Side-chain replacements in a minibinder against RNA polymerase sigma-H factor

The target was RNA polymerase sigma-H factor from Cytophagales, possibly just one domain of it: MINNQNDLLLIALIKKGDSRALDSLFKKYYNSLCRFASYFTGRNDLAEEIVADVFYKIWEKRESLMIDRNLRSYLFTATRHTSINYMKQEKNVMDELSDDLIENAPGPVETLMYQEFESNIHNLINILPQKRKAIFQLNRFEGFTYNEIAEILSLSSKTVENQMGKALKQLKLLQKTHLI

The starting binder had 64 residues: MSLFINRIAAKLKRQIKRGKNPKELKEPAHKLKVLFDTAKRSGDITPELEEVYEALQEKIKKSA

Predicted starting complex, target first:
């Protein structure tokens, strides 16, 4: 089965008004887009509404839709924009994502001794900044290039590279300790 | 069956239930009309979508 042909076929059918094609595309991307939206909102229920609105807009504007290349980039870009608009209605939390860094691994040996209870891969993954999780998903799960990620997230390519490098370093450390 | 149609219908149902004044119903009504016309042409009208459509029509009558 050639997945690229399926996506192109679904878009063509959507433009012709076939709602089953829209539903197939929705099902295909739903989980990935909801996970992505949740990085901006912190809420799964809101992420689900955001993704539904993205697809409603695609459907409503289907006749003028200009998706003849890179459907996936379009979907993730639209999801980010819609997520930001939702958060502006409640508070501009997304505008404050730029530099809230978890710069430090646990401190020197003393800190490690006090935290001897549990090292948990779940906890280590959860401490990643939301921006770094989004970048990691887009590159490793969705296969976007660093330049594409920079466009989707409105970041510099250097920022994307630096954040991805930090994410890979953390994962290599976890892999060495058999936590992944 | 349409996961997309049912997800949007559920959201619209909540918006219609919550709305008290005519301006709060305008956007949900437009979205619902688009969705209903789409489902009608495709033969995919669900009971959930019909329920929301009827609920909106009743609320429009009361507020008009």
């Amino acid at each position: 089965m050639i997945n690229n042909q399926n996506d192109l076929l679904l878009i063509a059918l959507i433009k012709k008004g076939d709602s089953r094609a829209l539903d197939s595309l929705f099902k295909k991307y739903y989980n990935s887009l909801c996970r992505f939206a949740s990085y901006f909102t912190g809420r799964n229920d809101l992420a689900e509404e955001i993704v539904a609105d993205v697809f409603y807009k695609i459907w409503e504007k289907r006749e003028s839709l200009m998706i003849d290349r890179n459907l996936r980039s379009y979907l993730f870009t639209a999801t980010r924009h819609t997520s930001i608009n939702y958060m502006k209605q409640e508070k501009n939390v997304m505008d404050e994502l730029s530099d809230d860094l978890i710069e430090n691994a646990p401190g020197p040996v003393e800190t490690l001794m006090y935290q001897e209870f549990e090292s948990n891969i779940h906890n280590l993954i959860n401490i990643l900044p939301q921006k770094r999780k989004a970048i990691f998903q887009l590159n490793r799960f969705e296969g976007f290039t660093y330049n594409e990620i920079a466009e989707i997230l409105s970041l510099s390519s250097k920022t994307v590279e630096n954040q991805m490098g930090k994410a890979l370093k953390q994962l290599k450390l976890l892999q060495k300790t058999h936590l992944i | 069956m349409s996961l997309f149609i049912n997800r949007i219908a559920a959201k619209l149902k909540r918006q219609i239930k919550r709305g008290k004044n005519p301006k709060e119903l305008k956007e949900p009504a437009h979205k619902l009309k688009v969705l209903f016309d789409t489902a009608k042409r495709s033969g995919d009208i669900t009971p959930e979508l019909e329920e929301v459509y009827e609920a909106l029509q009743e609320k429009i009558k009361k507020s008009a």

The site was mostly helical. The target's Leu22, Phe26, Ala52, Phe55, Tyr56 and Trp59 offered a nonpolar surface, bordered by the acidic Asp23, Glu48, Glu49, Asp53 and Glu60, and the binder laid its first two helices against it. Every structure and every verdict on binding here came from a prediction, with nothing measured. Each design was built from the best one so far, the baseline, and compared with it.

1. With I8L, computed binding went up sharply. On the binder's first helix, Ile8 had rested on the target's Ala52, whereas Leu8 lay against the target's Tyr56. Leucine branches farther from the backbone, which probably helped it reach the ring, and it also sits more comfortably in a helix. This design became the baseline.

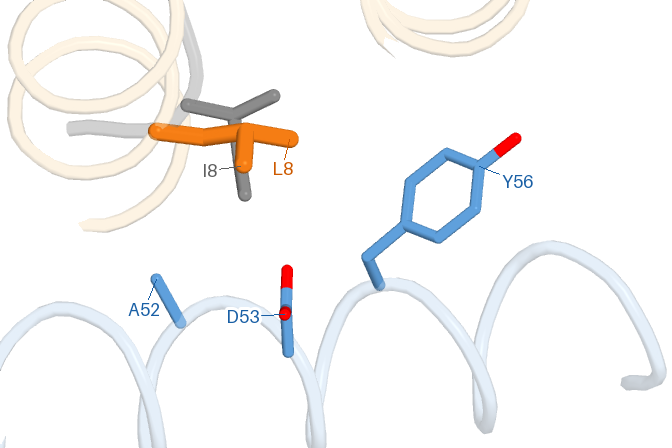
I8L beside the target's Ala52, Asp53 and Tyr56, with the old side chain gray, the new one orange and target residues blue. These views use one predicted model apiece and draw its polar contacts as dashes; the text follows the consensus of the predictions, so the two can differ.

2. K11Y and H30I together left computed binding about level. The binder's Lys11 had formed a salt bridge with the target's Asp53 and a hydrogen bond to Tyr86; tyrosine instead lay along the target's Glu48 and hydrogen-bonded to Glu49. On the second helix, Ile30 lost histidine's hydrogen bond to the target's Glu60. The binder shifted and its Met1 engaged the target's Ser19 and Asp23, so gains may have offset losses. The baseline stayed.

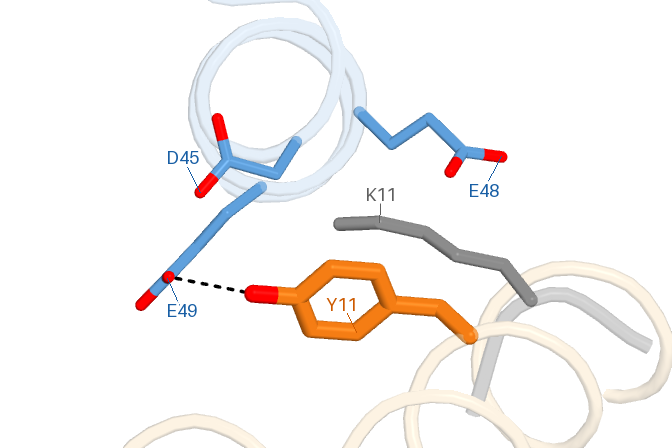
K11Y near the target's Asp45, Glu48 and Glu49, with the old binder laid onto the new pose.

3. The design carrying F4P and L8F was predicted to bind far worse, and it could not be placed with confidence. The binder's Phe4 had nestled among the target's Leu22, Phe26, Phe55 and Tyr56, with a backbone hydrogen bond to Asp23. Proline lacks both the aromatic ring and the amide hydrogen, while phenylalanine at position 8 may have been too bulky. Either could have been responsible.

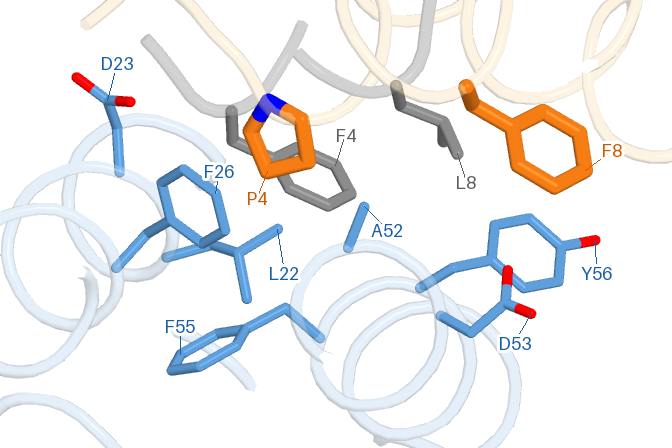
F4P and L8F laid onto the earlier pose, near the target's Leu22, Phe26, Ala52, Phe55 and Tyr56.

4. S2T brought computed binding down. At the start of the first helix, the binder's Ser2 had hydrogen-bonded to the target's Asp23, which Thr2 only grazed. Threonine also has a hydroxyl, so its added methyl branch presumably fitted poorly here.

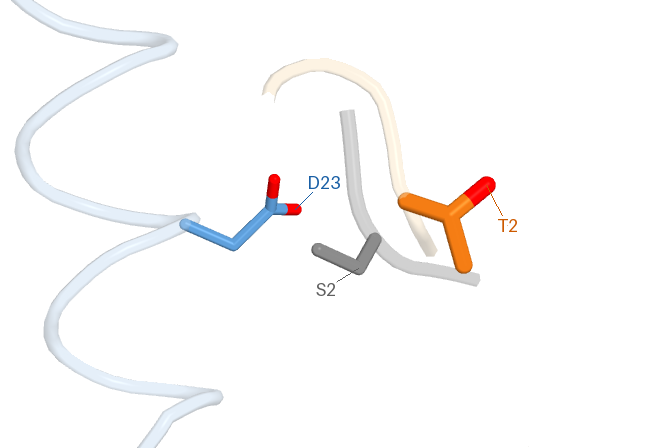
S2T next to the target's Asp23.

5. Computed binding fell steeply with R14K and V34W, and no reliable pose emerged. The binder's Arg14 had paired with the target's Glu49, and its Val34 had sat against the target's Tyr56. Lysine kept the charge with less reach, and tryptophan added much bulk, but their effects could not be separated.

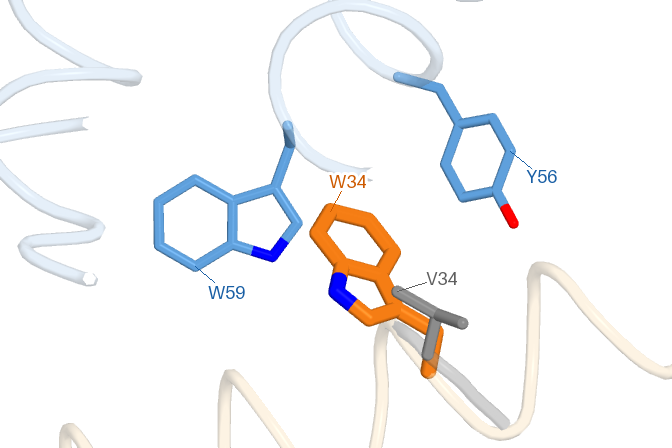
V34W beside the target's Tyr56 and Trp59.

6. S2I with H30Q was predicted to bind much worse, again without a trustworthy pose. Isoleucine could not reproduce the hydrogen bond from the binder's Ser2 to the target's Asp23, and glutamine displaced the histidine that had bonded to the target's Glu60. Since design 2 had tolerated losing His30, suspicion fell more on Ile2, which branches like threonine.

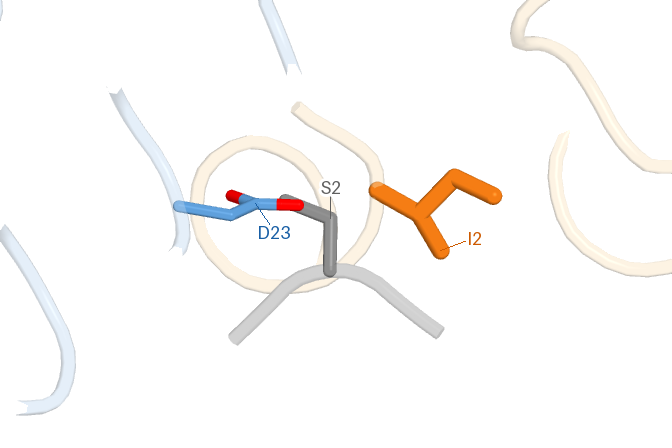
S2I next to the target's Asp23.

7. V34I lowered computed binding. The binder's Ile34 kept valine's contact with the target's Tyr56 and also reached Glu60. The contacts did not clearly explain the loss, although extra hydrocarbon beside a carboxylate may have been unwelcome.

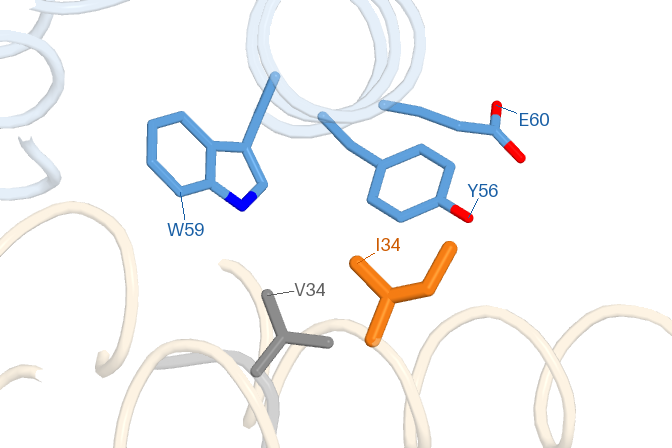
V34I near the target's Tyr56, Trp59 and Glu60.

8. After E54K, computed binding was essentially unchanged. Position 54, on the binder's third helix, made no lasting contact with the target as either glutamate or lysine, which probably explained why reversing its charge mattered so little. The replacement was not kept.

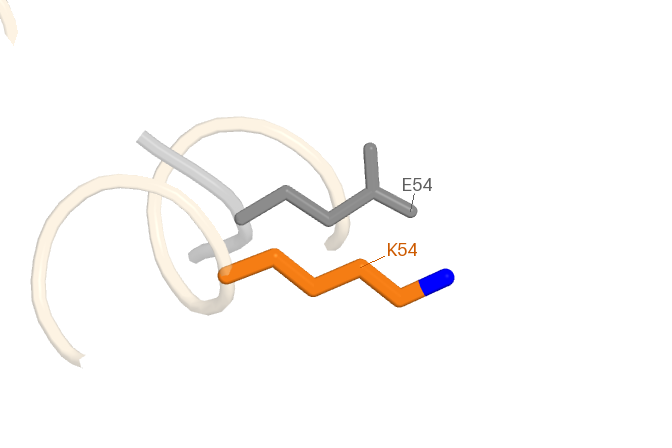
E54K, with no target residue close enough to be drawn.

9. The design with L3M and S42D was predicted to bind better. The binder's Met3 retained leucine's backbone hydrogen bond to the target's Asp23 and its packing against Phe26 and Lys27, and the longer, flexible chain reached Tyr30 too. On the second helix, Asp42 hydrogen-bonded to the target's Ser19, which serine had only brushed. The binder's Arg41 gained a bond to the target's Gly17 backbone, while its Arg7 lost one to Tyr30. Either replacement could have supplied the gain, and both entered the baseline.

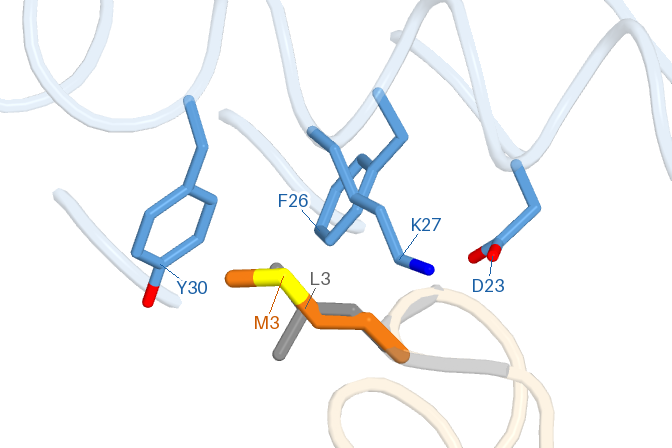
L3M among the target's Asp23, Phe26, Lys27 and Tyr30.

10. R7F and K31T sent computed binding far down. The binder's Phe7 still lay on the target's Phe26 and Tyr30, as arginine had, and now touched Glu48. Thr31 kept lysine's contact with the target's Tyr56 but lost the salt bridge to Asp53. The pose moved and other contacts slipped. Removing positive charges beside an acidic surface was a plausible cause.

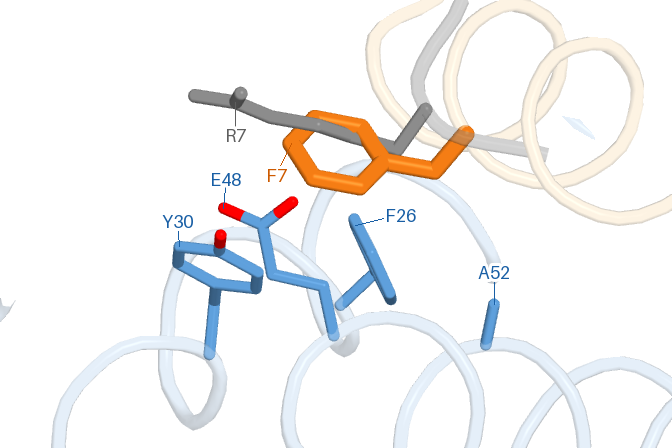
R7F near the target's Phe26, Tyr30, Glu48 and Ala52.

11. For F4E with R41E, computed binding dropped heavily, and the pose was too uncertain to read. The first replacement put a charge where the binder's Phe4 had filled a nonpolar patch, which was likely costly. The second removed the arginine that had bonded to the target's Gly17 backbone. Any relief from repulsion by the target's Arg62 did not rescue the design.

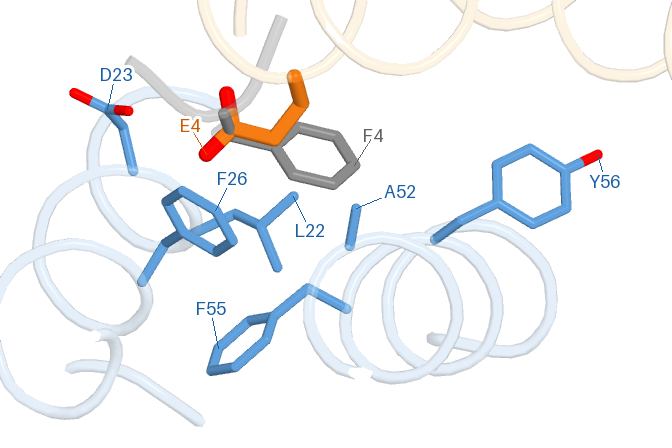
F4E laid onto the earlier pose, among the target's Leu22, Phe26, Phe55 and Tyr56.

12. F4I and R41I gave a design predicted to bind far worse. The binder's Ile4 still touched the target's Leu22 and Phe26, but lost Phe55, Tyr56 and the backbone bond to Asp23. Ile41 made no persistent contact. Being nonpolar was apparently not enough at position 4, though the loss of Arg41 may have contributed.

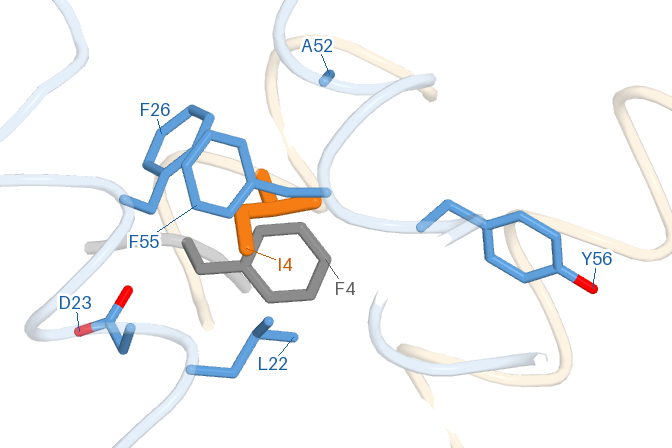
F4I among the target's Leu22, Asp23, Phe26, Phe55 and Tyr56.

13. A large fall in computed binding followed M3E and R14Y. The binder's Glu3 no longer reached the target's Tyr30 and brought a negative charge near Asp23. Tyr14 lost arginine's salt bridge to the target's Glu49. The binder shifted, taking its Leu8 off the target's Tyr56, and either replacement could have been the cause.

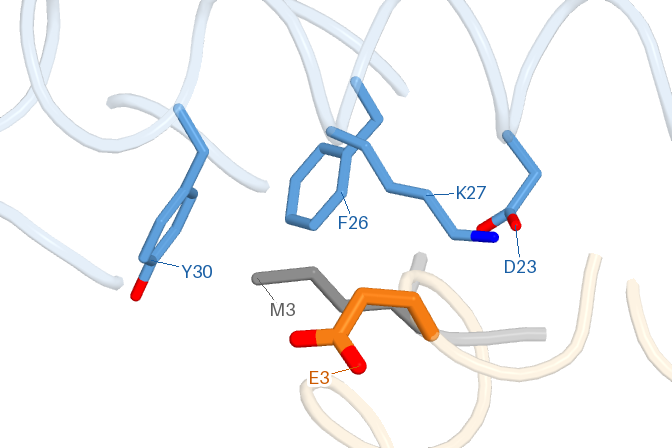
M3E near the target's Asp23, Phe26, Lys27 and Tyr30.

14. With K31W and T38Q, computed binding went down. The binder's Trp31 spread across the target's Tyr56, Trp59 and Glu60, but gave up the salt bridge to Asp53. Gln38 traded threonine's packing and hydrogen bond with the target's Trp59 for bonds to Ser19 and the Gly17 backbone. The pose shifted, and the new contacts seemingly did not repay the old.

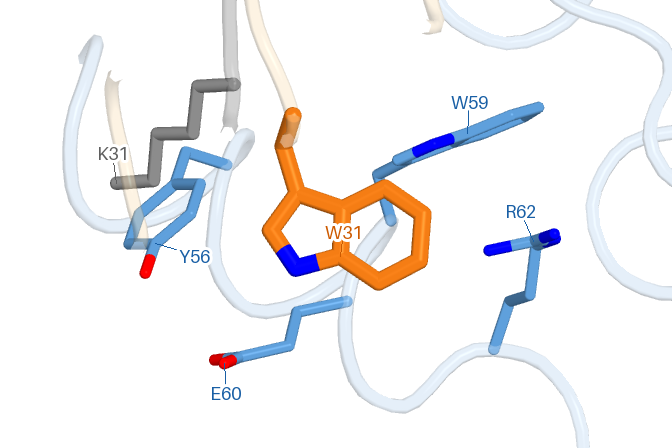
K31W near the target's Tyr56, Trp59, Glu60 and Arg62, with the old binder laid onto the new pose.

15. R14N was predicted to bind much worse. Short and neutral, the binder's Asn14 lost the salt bridge to the target's Glu49. On the second helix, the binder's His30 and Thr38 also lost hydrogen bonds, and its Val34 left the target's Tyr56. This lone replacement suggested that Arg14 helped hold the whole binder in place, consistent with designs 5 and 13.

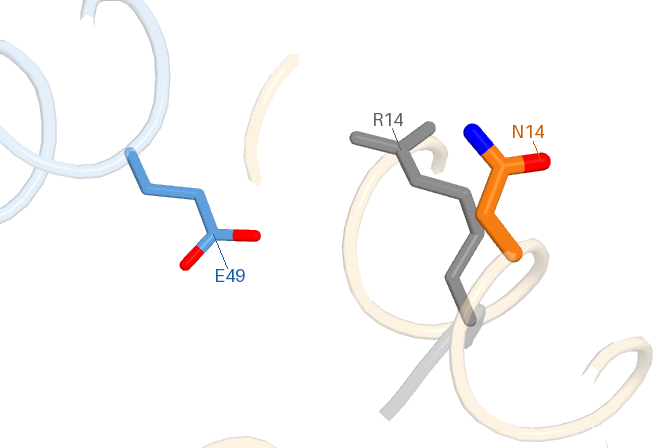
R14N beside the target's Glu49.

16. F4Y with R7H took computed binding down a long way. The binder's Tyr4 added hydrogen bonds to the target's backbone at Ala52 and Tyr56, and His7 added one at Glu48. However, neither Tyr4 nor the binder's Leu8 now packed against the target's Tyr56, and the binder's bonds from Ser2 and His30 disappeared. The new hydrogen bonds may have come at the expense of fit.

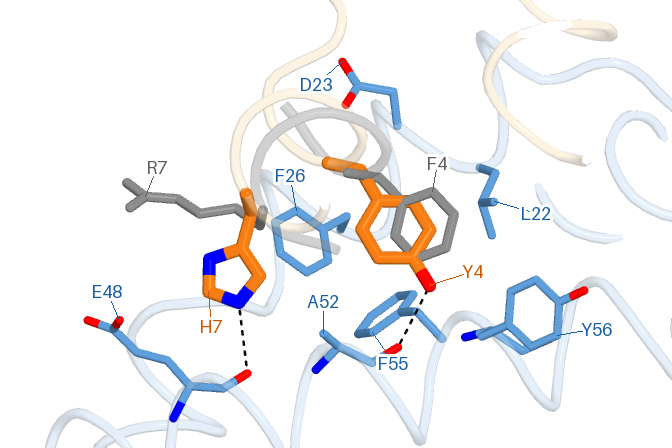
F4Y and R7H near the target's Leu22, Phe26, Glu48, Ala52, Phe55 and Tyr56.

17. The design bearing M3Y and R7M was predicted to bind far worse. The binder's Tyr3 touched only the target's Lys27, losing Phe26, Tyr30 and the backbone bond to Asp23. Met7 preserved arginine's packing on the target's Phe26 and Tyr30, without the charge. A rigid ring perhaps fitted position 3 poorly, but the loss of Arg7 could also have mattered.

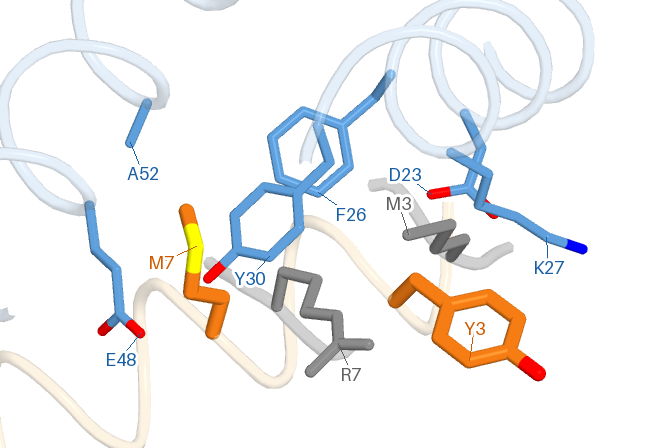
M3Y and R7M near the target's Asp23, Phe26, Lys27 and Tyr30, with the old binder laid onto the new pose.

18. S2A and K11A raised computed binding. The binder's Ala2 gave up the hydrogen bond to the target's Asp23. Ala11 still touched the target's Glu49 but lost lysine's bonds to Asp53 and Tyr86. Meanwhile, the binder's Leu8 gained contact with the target's Ala52, and its Arg18 formed a salt bridge with Glu49. Small, helix-favoring side chains may have let the helix settle better, though neither replacement was tested alone. Both were kept.

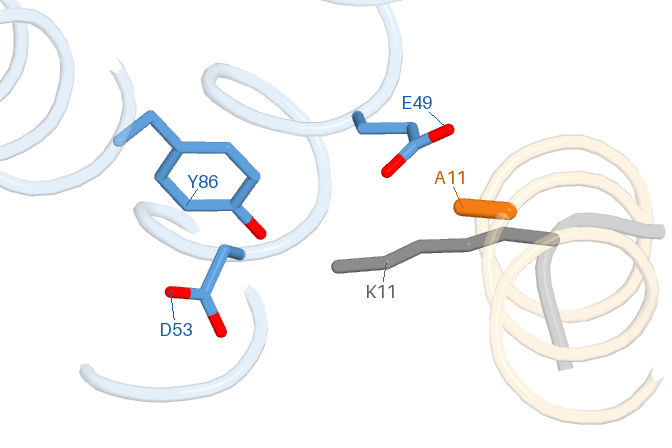
K11A near the target's Glu49, Asp53 and Tyr86.

Design 18 was the best overall, carrying S2A, L3M, I8L, K11A and S42D. It had a confidently modelled interface and was predicted to bind far better than the starting binder.

Its sequence was: MAMFINRLAAALKRQIKRGKNPKELKEPAHKLKVLFDTAKRDGDITPELEEVYEALQEKIKKSA

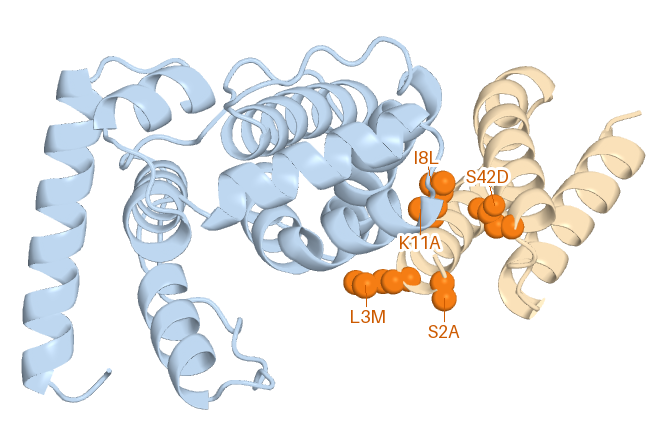
The whole final complex, with the target pale blue, the binder pale orange and the side chains that differ from the start as orange spheres.

For this target, the predictions favored a closely fitted nonpolar core on the binder's first helix: phenylalanine at position 4 among the target's Leu22, Phe26, Phe55 and Tyr56, leucine at 8 against Ala52 and Tyr56, and flexible methionine at 3 reaching Tyr30. On the second helix, they favored compact Val34 and Thr38 against the target's Tyr56 and Trp59.

Around that core, they favored long, positive side chains on the binder, most clearly Arg14 facing the target's Glu49. Lys31 facing the target's Asp53, Arg7 over Phe26 and Tyr30, and Arg41 beside Gly17 also seemed worth keeping, as did Asp42 beside Ser19, although these were only ever changed in pairs. Alanine served at binder positions 2 and 11. The predictions argued against branching at position 2, extra bulk at 34, replacing Phe4 or Arg14, and adding contacts that disturbed the existing fit.